The target was a PTS EIIA type-4 domain-containing protein from Lacticaseibacillus, or possibly one domain of it: MQIIITGHGHFATGLQSTIELLAGPQAQLKYVDFTSGMSESELHDELLKNTSQDEPVLFFCDLLGGTPFKQAVTITTEITPDNAVVVGCNVGSLLEVSPSLSSYSGAAGDLADQLVELSQQHTSHFKLQSHATKVDDDEDGI

The starting design was a helical minibinder of 82 residues: SEKRRRIEELLERLRTATDEEEILALQREILALMRELRGDREAYKEAVEAALEFGSPEFYRELGAIQDEAKRAIAEEERRRQ

The predicted pose of the binder on its target:
Amino acid sequence: MQIIITGHGHFATGLQSTIELLAGPQAQLKYVDFTSGMSESELHDELLKNTSQDEPVLFFCDLLGGTPFKQAVTITTEITPDNAVVVGCNVGSLLEVSPSLSSYSGAAGDLADQLVELSQQHTSHFKLQSHATKVDDDEDGI
Amino acid sequence: SEKRRRIEELLERLRTATDEEEILALQREILALMRELRGDREAYKEAVEAALEFGSPEFYRELGAIQDEAKRAIAEEERRRQ
Repeated sequence: MQIIITGHGHFATGLQSTIELLAGPQAQLKYVDFTSGMSESELHDELLKNTSQDEPVLFFCDLLGGTPFKQAVTITTEITPDNAVVVGCNVGSLLEVSPSLSSYSGAAGDLADQLVELSQQHTSHFKLQSHATKVDDDEDGI
Repeated sequence: SEKRRRIEELLERLRTATDEEEILALQREILALMRELRGDREAYKEAVEAALEFGSPEFYRELGAIQDEAKRAIAEEERRRQ
């Protein structure tokens, strides 16, 4: 399983610097920035160049509807290996999944769902819990 | 192709639609046409590129579902060639 991290400016290389500081180089992670002066087609070609014909790929994008996201989704229509796209996930999710990527044999979509769940779990407002978690669901309030 | 052109026409109508029932009907028709394109990689790719011009989170989630169905159909076709 490969993860290709891509986003505006230094989103990808910024995450790379954090990940490598904390965990060292990660062979299954690749990083592609969308910088000023780069065209959409140049980004498309750079992203596609980082995919393998024989390995599943997950695209880890910064912003929903942004050029990196659109090019990643377009590439998923061009390639044969299993694939998925996530947006808005955080560095905590990447740090948690990266060590196991070389041995990961599940679906790319299942890994994408895990990254979303982990990102939610690692996101919080650090404050007093004066309004308890709302464990009401609409069907089955407690 | 004619299906691709029809999808683009429906997406243009979707861009200006404000009625919820019309929006749902357009989305269903786009989905049905994209399913019909599932063996034609170039036409399907062009349809996806056109659909990505919409900016709502809800529409992107619906498009994700359409694309997942297309991937499963392509994978099933490849398996049948064995």

The site on the target centred on a helical surface made of F69, K70, V73, T74, T76, T77 and E78, flanked by loop residues L64, G65 and I79 and by N83 on a strand. The binder met it with two helices. Helix 3 laid R41, Y44, K45, V48, E49 and L52 along the target's helical surface, while helix 4 placed P57 and Y60 by the target's L64 loop and made hydrogen bonds through Q67 and K71.

All structures and binding outcomes here were predicted from computer models, and none was measured. Each round made a mutation in the best design so far, called the incumbent, and compared the two.

Round 1 tried P57V at the start of the binder's helix 4, where the proline rested against target L64. The mutation was predicted to hurt binding badly. No reliable bound arrangement emerged, so there were no new contacts to inspect. Proline restricts the backbone and suits the first turn of a helix, so it may have supplied a local shape that valine, although also nonpolar, could not.

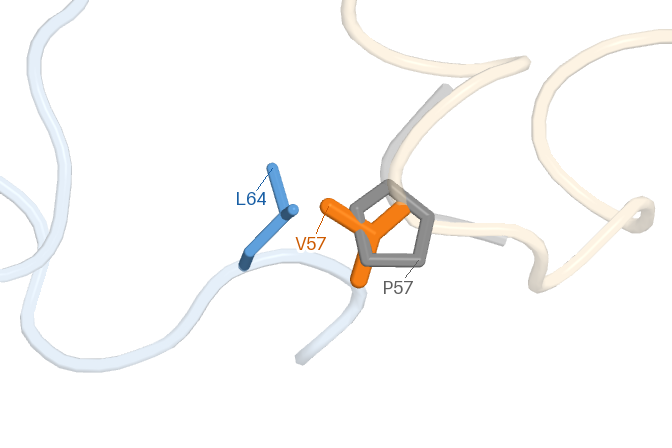
P57V beside target L64, with the old side chain in gray, the new one in orange and the target residue in blue. Only one of the repeated predictions is pictured each time, with dashes for its possible hydrogen bonds; the text counts only contacts that most of the models share.

Round 2 made Q67I in helix 4, replacing a glutamine that hydrogen-bonded to target T76. With this change applied, binding was expected to go down. The variant could not be placed on the target with confidence. An isoleucine side chain cannot form hydrogen bonds, and leaving the target threonine without its polar partner was a plausible cost.

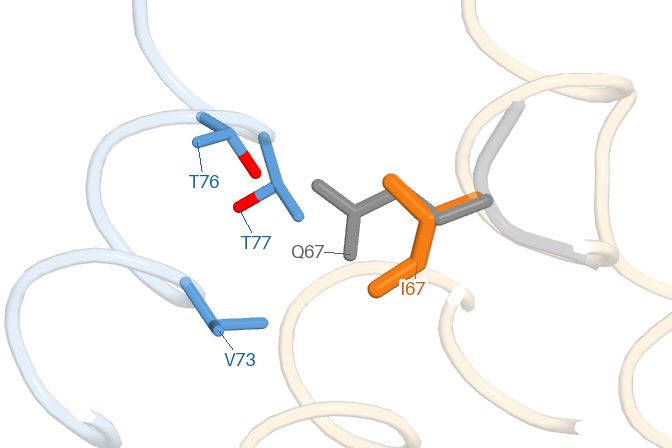
Q67I with target V73, T76 and T77.

Round 3 tested E53V in helix 3, where the glutamate only grazed target K70. Predicted binding came out far weaker than for the incumbent, and the modelled complex was uncertain. So light a contact hardly explained so large a loss. Opposite charges attract even without close packing, however, and valine both removed that attraction and brought a branched side chain less suited to a helix.

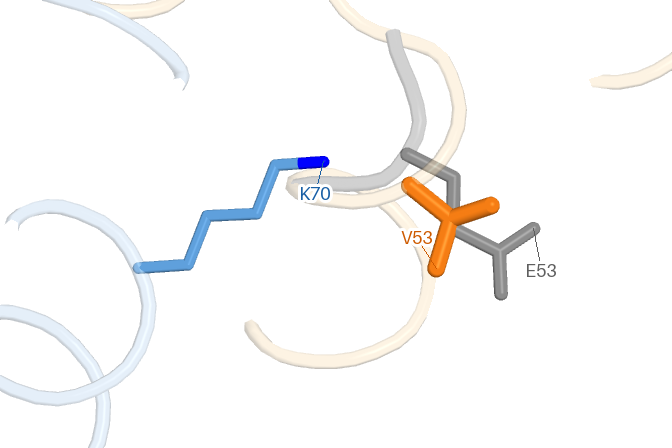
E53V next to target K70.

Round 4 introduced L52F, at a helix 3 leucine nestled against target K70 and V73. The variant's modelled grip was much looser than before, with no trustworthy placement on the target. Both side chains are hydrophobic, which suggested a problem of shape: a broad, rigid ring may not have fitted where leucine lay against the valine and the lysine's carbon chain.

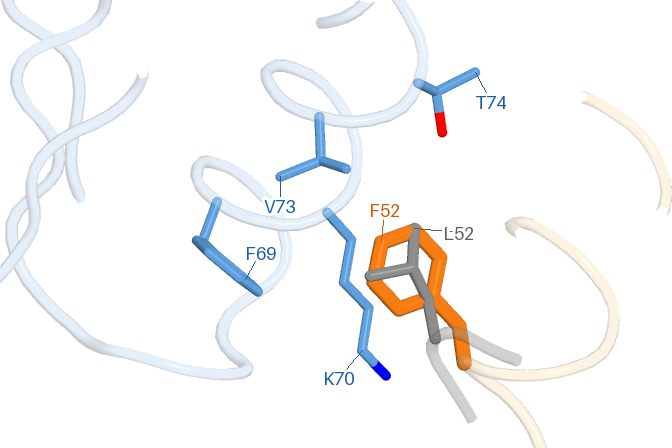
L52F among target F69, K70, V73 and T74.

Round 5 made I74W in the binder's helix 4, where the isoleucine had no consistent contact with the target. The mutation was predicted to help binding greatly, and the variant became the incumbent. The tryptophan lay against target T77, probably because its large ring could span a gap that isoleucine could not. Elsewhere, binder R41 lost its hydrogen bond to the backbone of target E78, binder K45 lost its salt bridge to the same residue, and binder V48 eased away from target T77. In this design the binder's R41 bonded to the backbone of target T77 and I79 instead.

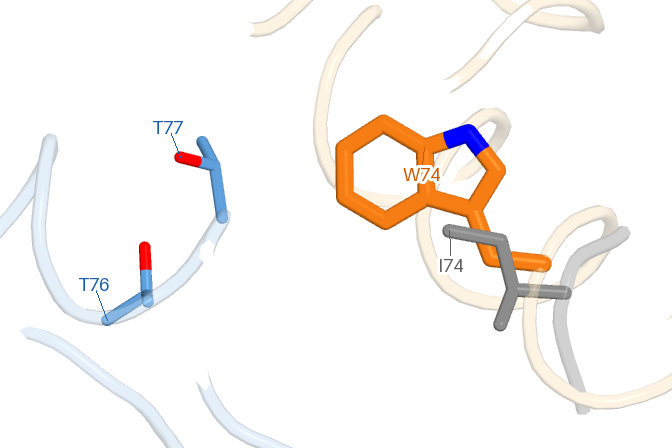
Binder mutation I74W with target T76 and T77.

Round 6 added E49K to the design carrying I74W, in which this helix 3 glutamate no longer touched the target steadily. Binding was expected to stay roughly flat, and the mutation was not kept. The lysine did settle against target T74, but neither that contact nor the reversal of charge brought a net benefit. The position appeared to tolerate a long side chain of either sign.

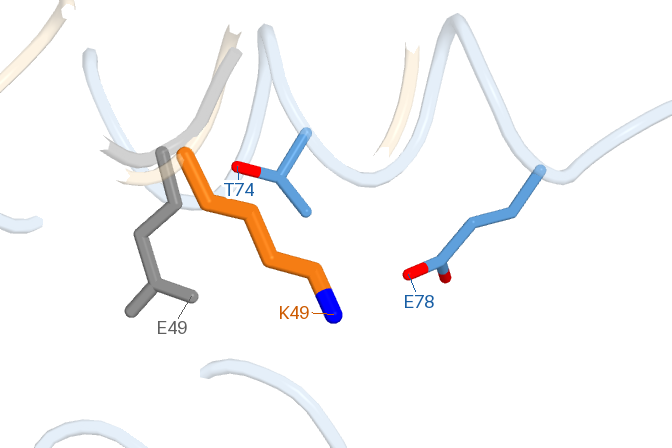
E49K with target T74 and E78.

Round 7 tried Y44F, removing the hydroxyl from a helix 3 tyrosine that leaned on target T77. Computed binding came out far weaker than for the incumbent. The phenylalanine made no lasting contact, and backbone hydrogen bonds were lost from binder R41 to target T77 and I79 and from binder K71 to target N83. Binder K45 regained its salt bridge with target E78, while binder E49 met target T74 but also approached the like charge of E78. The hydroxyl may have helped to position this whole end of the interface.

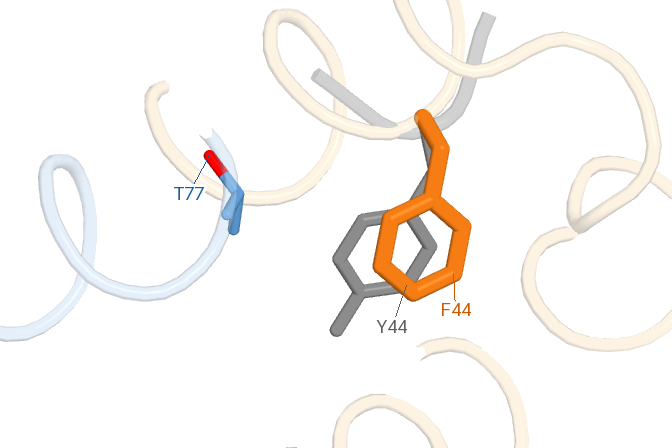
Y44F beside target T77.

Round 8 made Q67R, again changing the binder glutamine that hydrogen-bonded to target T76. The variant's predicted grip was far looser than before, and its position on the target was unresolved. Arginine can donate hydrogen bonds, but it is longer than glutamine and charged. Together with Q67I, this suggested that the spot suited a neutral polar group of about glutamine's reach.

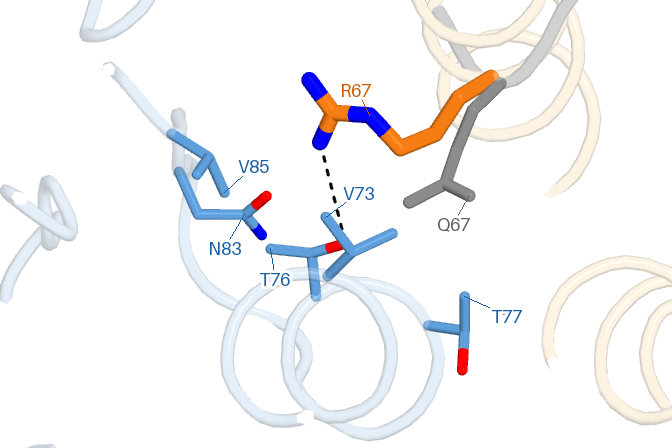
Q67R with target V73, T76, T77, N83 and V85.

Round 9 tested Y44H, putting a smaller polar ring in place of the binder tyrosine on target T77. In the models, this hurt binding severely. Histidine held no steady contact, binder R41 lost its bonds to the backbone of target T77 and I79, and binder W74 came off T77. Binder E49 again drew near the negative charge of target E78. A ring with hydrogen-bonding ability was apparently not enough without tyrosine's length and shape.

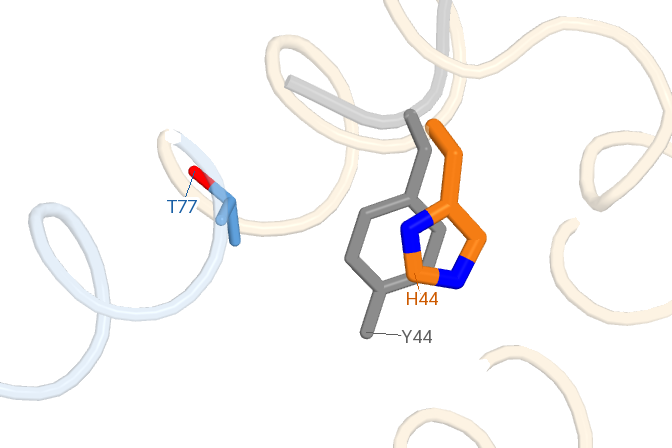
Y44H beside target T77.

Round 10 turned to the binder's helix 2 with E21D, at a glutamate that had no regular partner on the target. Binding was predicted to remain about level, so the incumbent stayed. The aspartate found no partner either. Shortening a side chain by one carbon while keeping its charge, away from the interface, probably changed little that the target could sense.

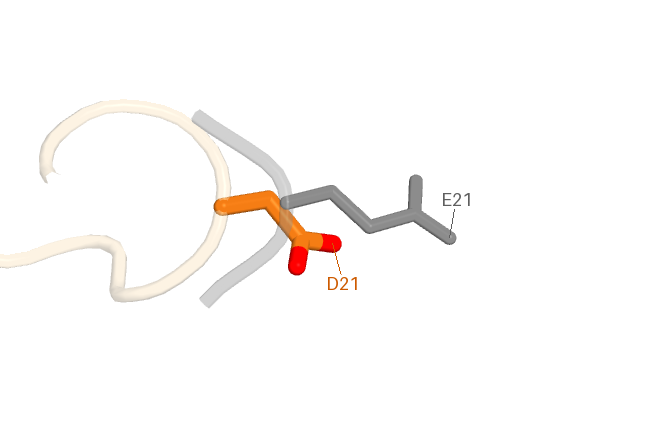
E21D on the binder, with no target residue close enough to be drawn.

Round 11 made Y60S in helix 4, where the tyrosine covered target L64, G65 and F69. With serine there, modelled binding came out much weaker than for the incumbent, and no dependable complex was found. A broad aromatic ring is well suited to lying over a glycine and between hydrophobic neighbours. Serine retained a hydroxyl but presumably left that patch uncovered.

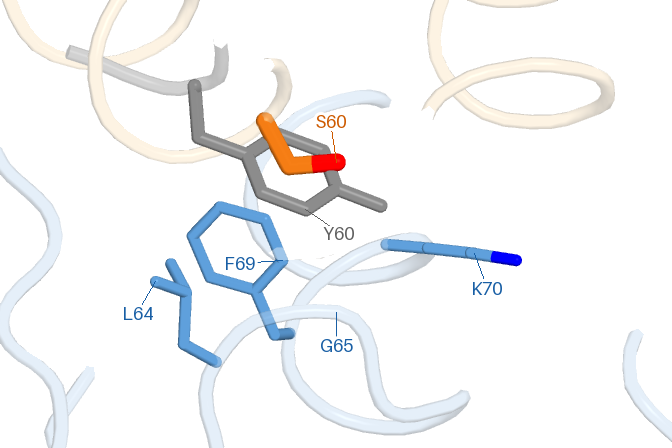
Y60S with target L64, G65, F69 and K70.

Round 12 tried V48W, at a helix 3 valine that only brushed target V73 and T77. The variant's computed hold on the target was far looser than before, and its bound arrangement was unclear. A light contact need not mean there is room to spare. Tryptophan was probably too bulky for the space between the binder's helix and the target's.

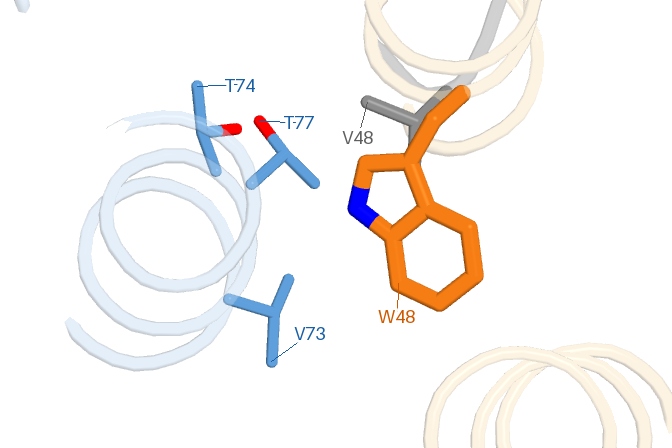
V48W facing target V73, T74 and T77.

Round 13 tested Y44A, trimming the binder tyrosine that rested on target T77 to a methyl group. This was predicted to hurt binding heavily, and the variant could not be positioned reliably. Alanine offered neither ring nor hydroxyl. Read alongside phenylalanine and histidine, it suggested that the position depended on the complete tyrosine side chain.

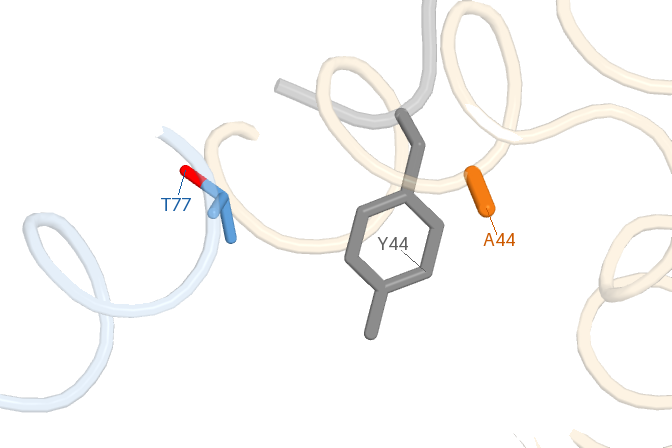
Y44A beside target T77.

Round 14 introduced F54V near the end of the binder's helix 3, where the phenylalanine made no sustained target contact. With the mutation applied, binding was expected to go up, and the design carrying I74W+F54V became the incumbent. Valine made no sustained contact either, so the interface did not explain the gain. A smaller side chain might have altered how the binder's own helices settled together, but that remained conjecture.

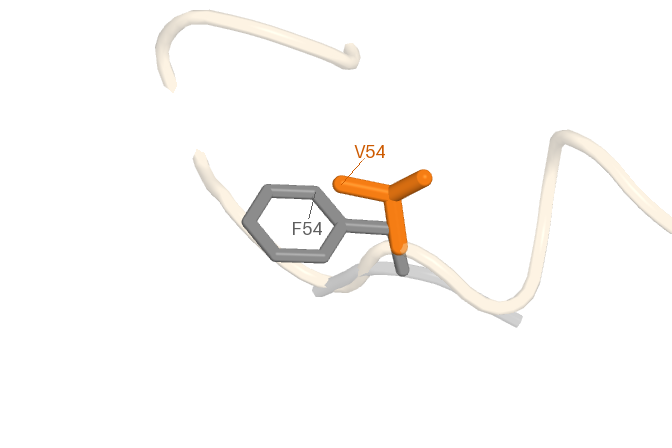
F54V on the binder, with no target residue near enough to appear.

Round 15 made A43L on the new incumbent, enlarging a helix 3 alanine that did not engage the target. Predicted binding came out far weaker. The leucine also stayed off the target, while binder K45 gained a salt bridge with target E78, and binder V48 and L52 gained contact with target T77 and F69, respectively. These additions did not account for the loss, which may have come from crowding within the binder.

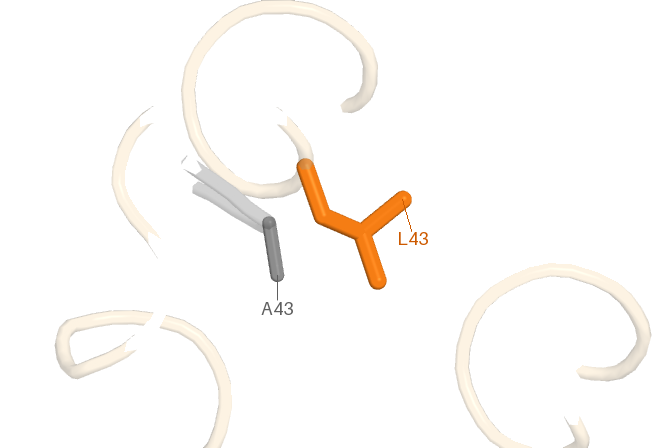
A43L on the binder, with no target residue within drawing range.

Round 16 revisited Y44F, now with F54V present and the binder tyrosine still against target T77. The variant's modelled grip was much looser than the incumbent's. The binder shifted on the target, and phenylalanine again made no steady contact. Binder R41 and K71 lost their hydrogen bonds to the backbone of target T77 and N83, respectively, and binder W74 left T77. A similar result in a second background strengthened the inference that the hydroxyl mattered, although no direct bond from it to the target was identified.

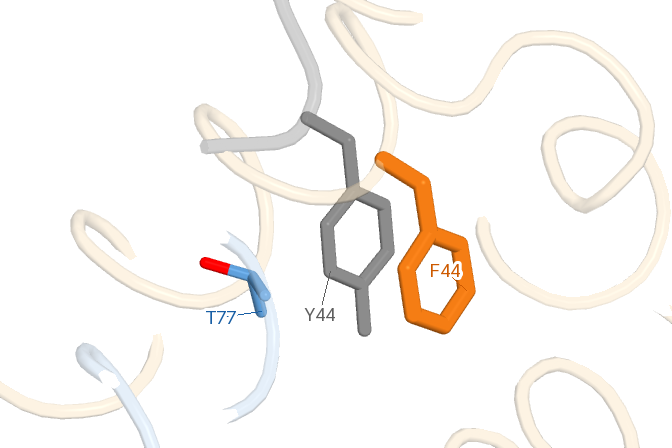
Y44F in the I74W+F54V design, beside target T77.

Round 17 tried R4L in the binder's helix 1, at an arginine with no stable target contact. The mutation was predicted to hurt binding. Leucine likewise made no such contact, though binder K45 formed its salt bridge with target E78 and binder V48 closed on target T77. The contacts offered no clear cause. As with A43L, an interface with added contacts was not necessarily a better one.

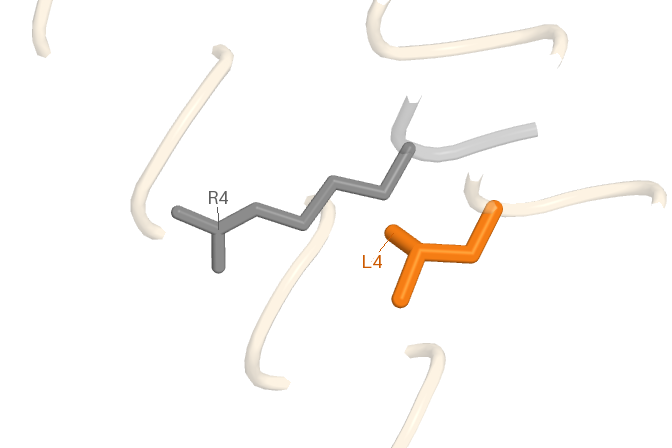
R4L on the binder, with no target residue close enough to show.

Round 18 made R41E, reversing the charge of the helix 3 arginine that hydrogen-bonded to the backbone of target T77 and I79. Binding was expected to fall sharply. The glutamate only skimmed T77, binder K45 left target E78, and binder K71 lost its bond to the backbone of target N83. New packing of binder E53 against target K70 and of binder Q67 against target T77 did not compensate. The likely reason was that arginine can donate hydrogen bonds to backbone carbonyl oxygens, whereas the shorter, negatively charged glutamate cannot.

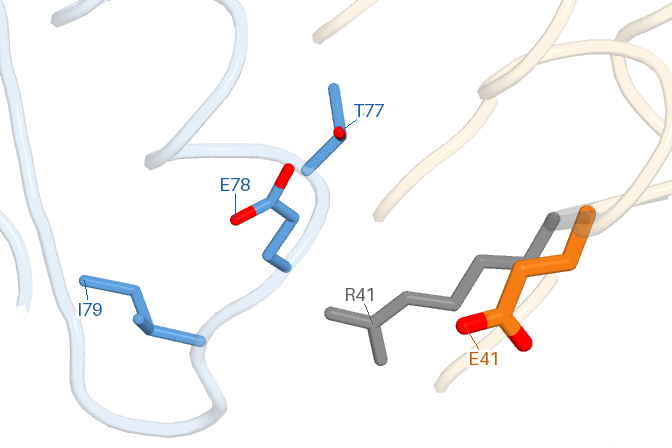
R41E with target T77, E78 and I79.

The best design overall was I74W+F54V, which had a confidently modelled interface and was predicted to bind far better than the starting design: SEKRRRIEELLERLRTATDEEEILALQREILALMRELRGDREAYKEAVEAALEVGSPEFYRELGAIQDEAKRAWAEEERRRQ

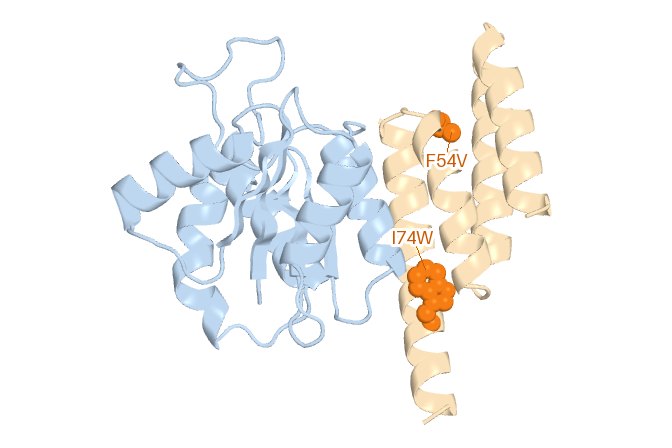
The whole final complex, with the target in pale blue, the binder in pale orange and the side chains changed by I74W+F54V as orange spheres.

Taken together, the predictions favored a binder that covered both ends of the site. At one end, they preferred the binder's rigid P57 against target L64, the aromatic Y60 over target L64, G65 and F69, and the aliphatic L52 against target K70 and V73. They also favored an acidic residue at binder position 53, where glutamate formed a salt bridge with target K70 in the final design.

At the other end, the predictions favored an intact tyrosine at binder position 44 and a tryptophan at 74, both against target T77, with polar contacts around them. Binder R41 supplied a long hydrogen-bond donor for the backbone of target T77 and I79, and binder Q67 a neutral amide for target T76. Binder K71 bonded to target N83 and binder K45 lay against target E78, though neither was mutated. Away from the interface, valine was preferred to phenylalanine at binder position 54, while E21D and E49K made little difference.

The changes to avoid in the binder, according to the predictions, were large rings at 48 or 52, valine at 53 or 57, a small residue at 60, isoleucine or arginine at 67, a negative charge at 41, and any of the tested replacements for Y44. Leucine at 4 or 43 was also disfavored, so a position that did not touch the target was not automatically free to change.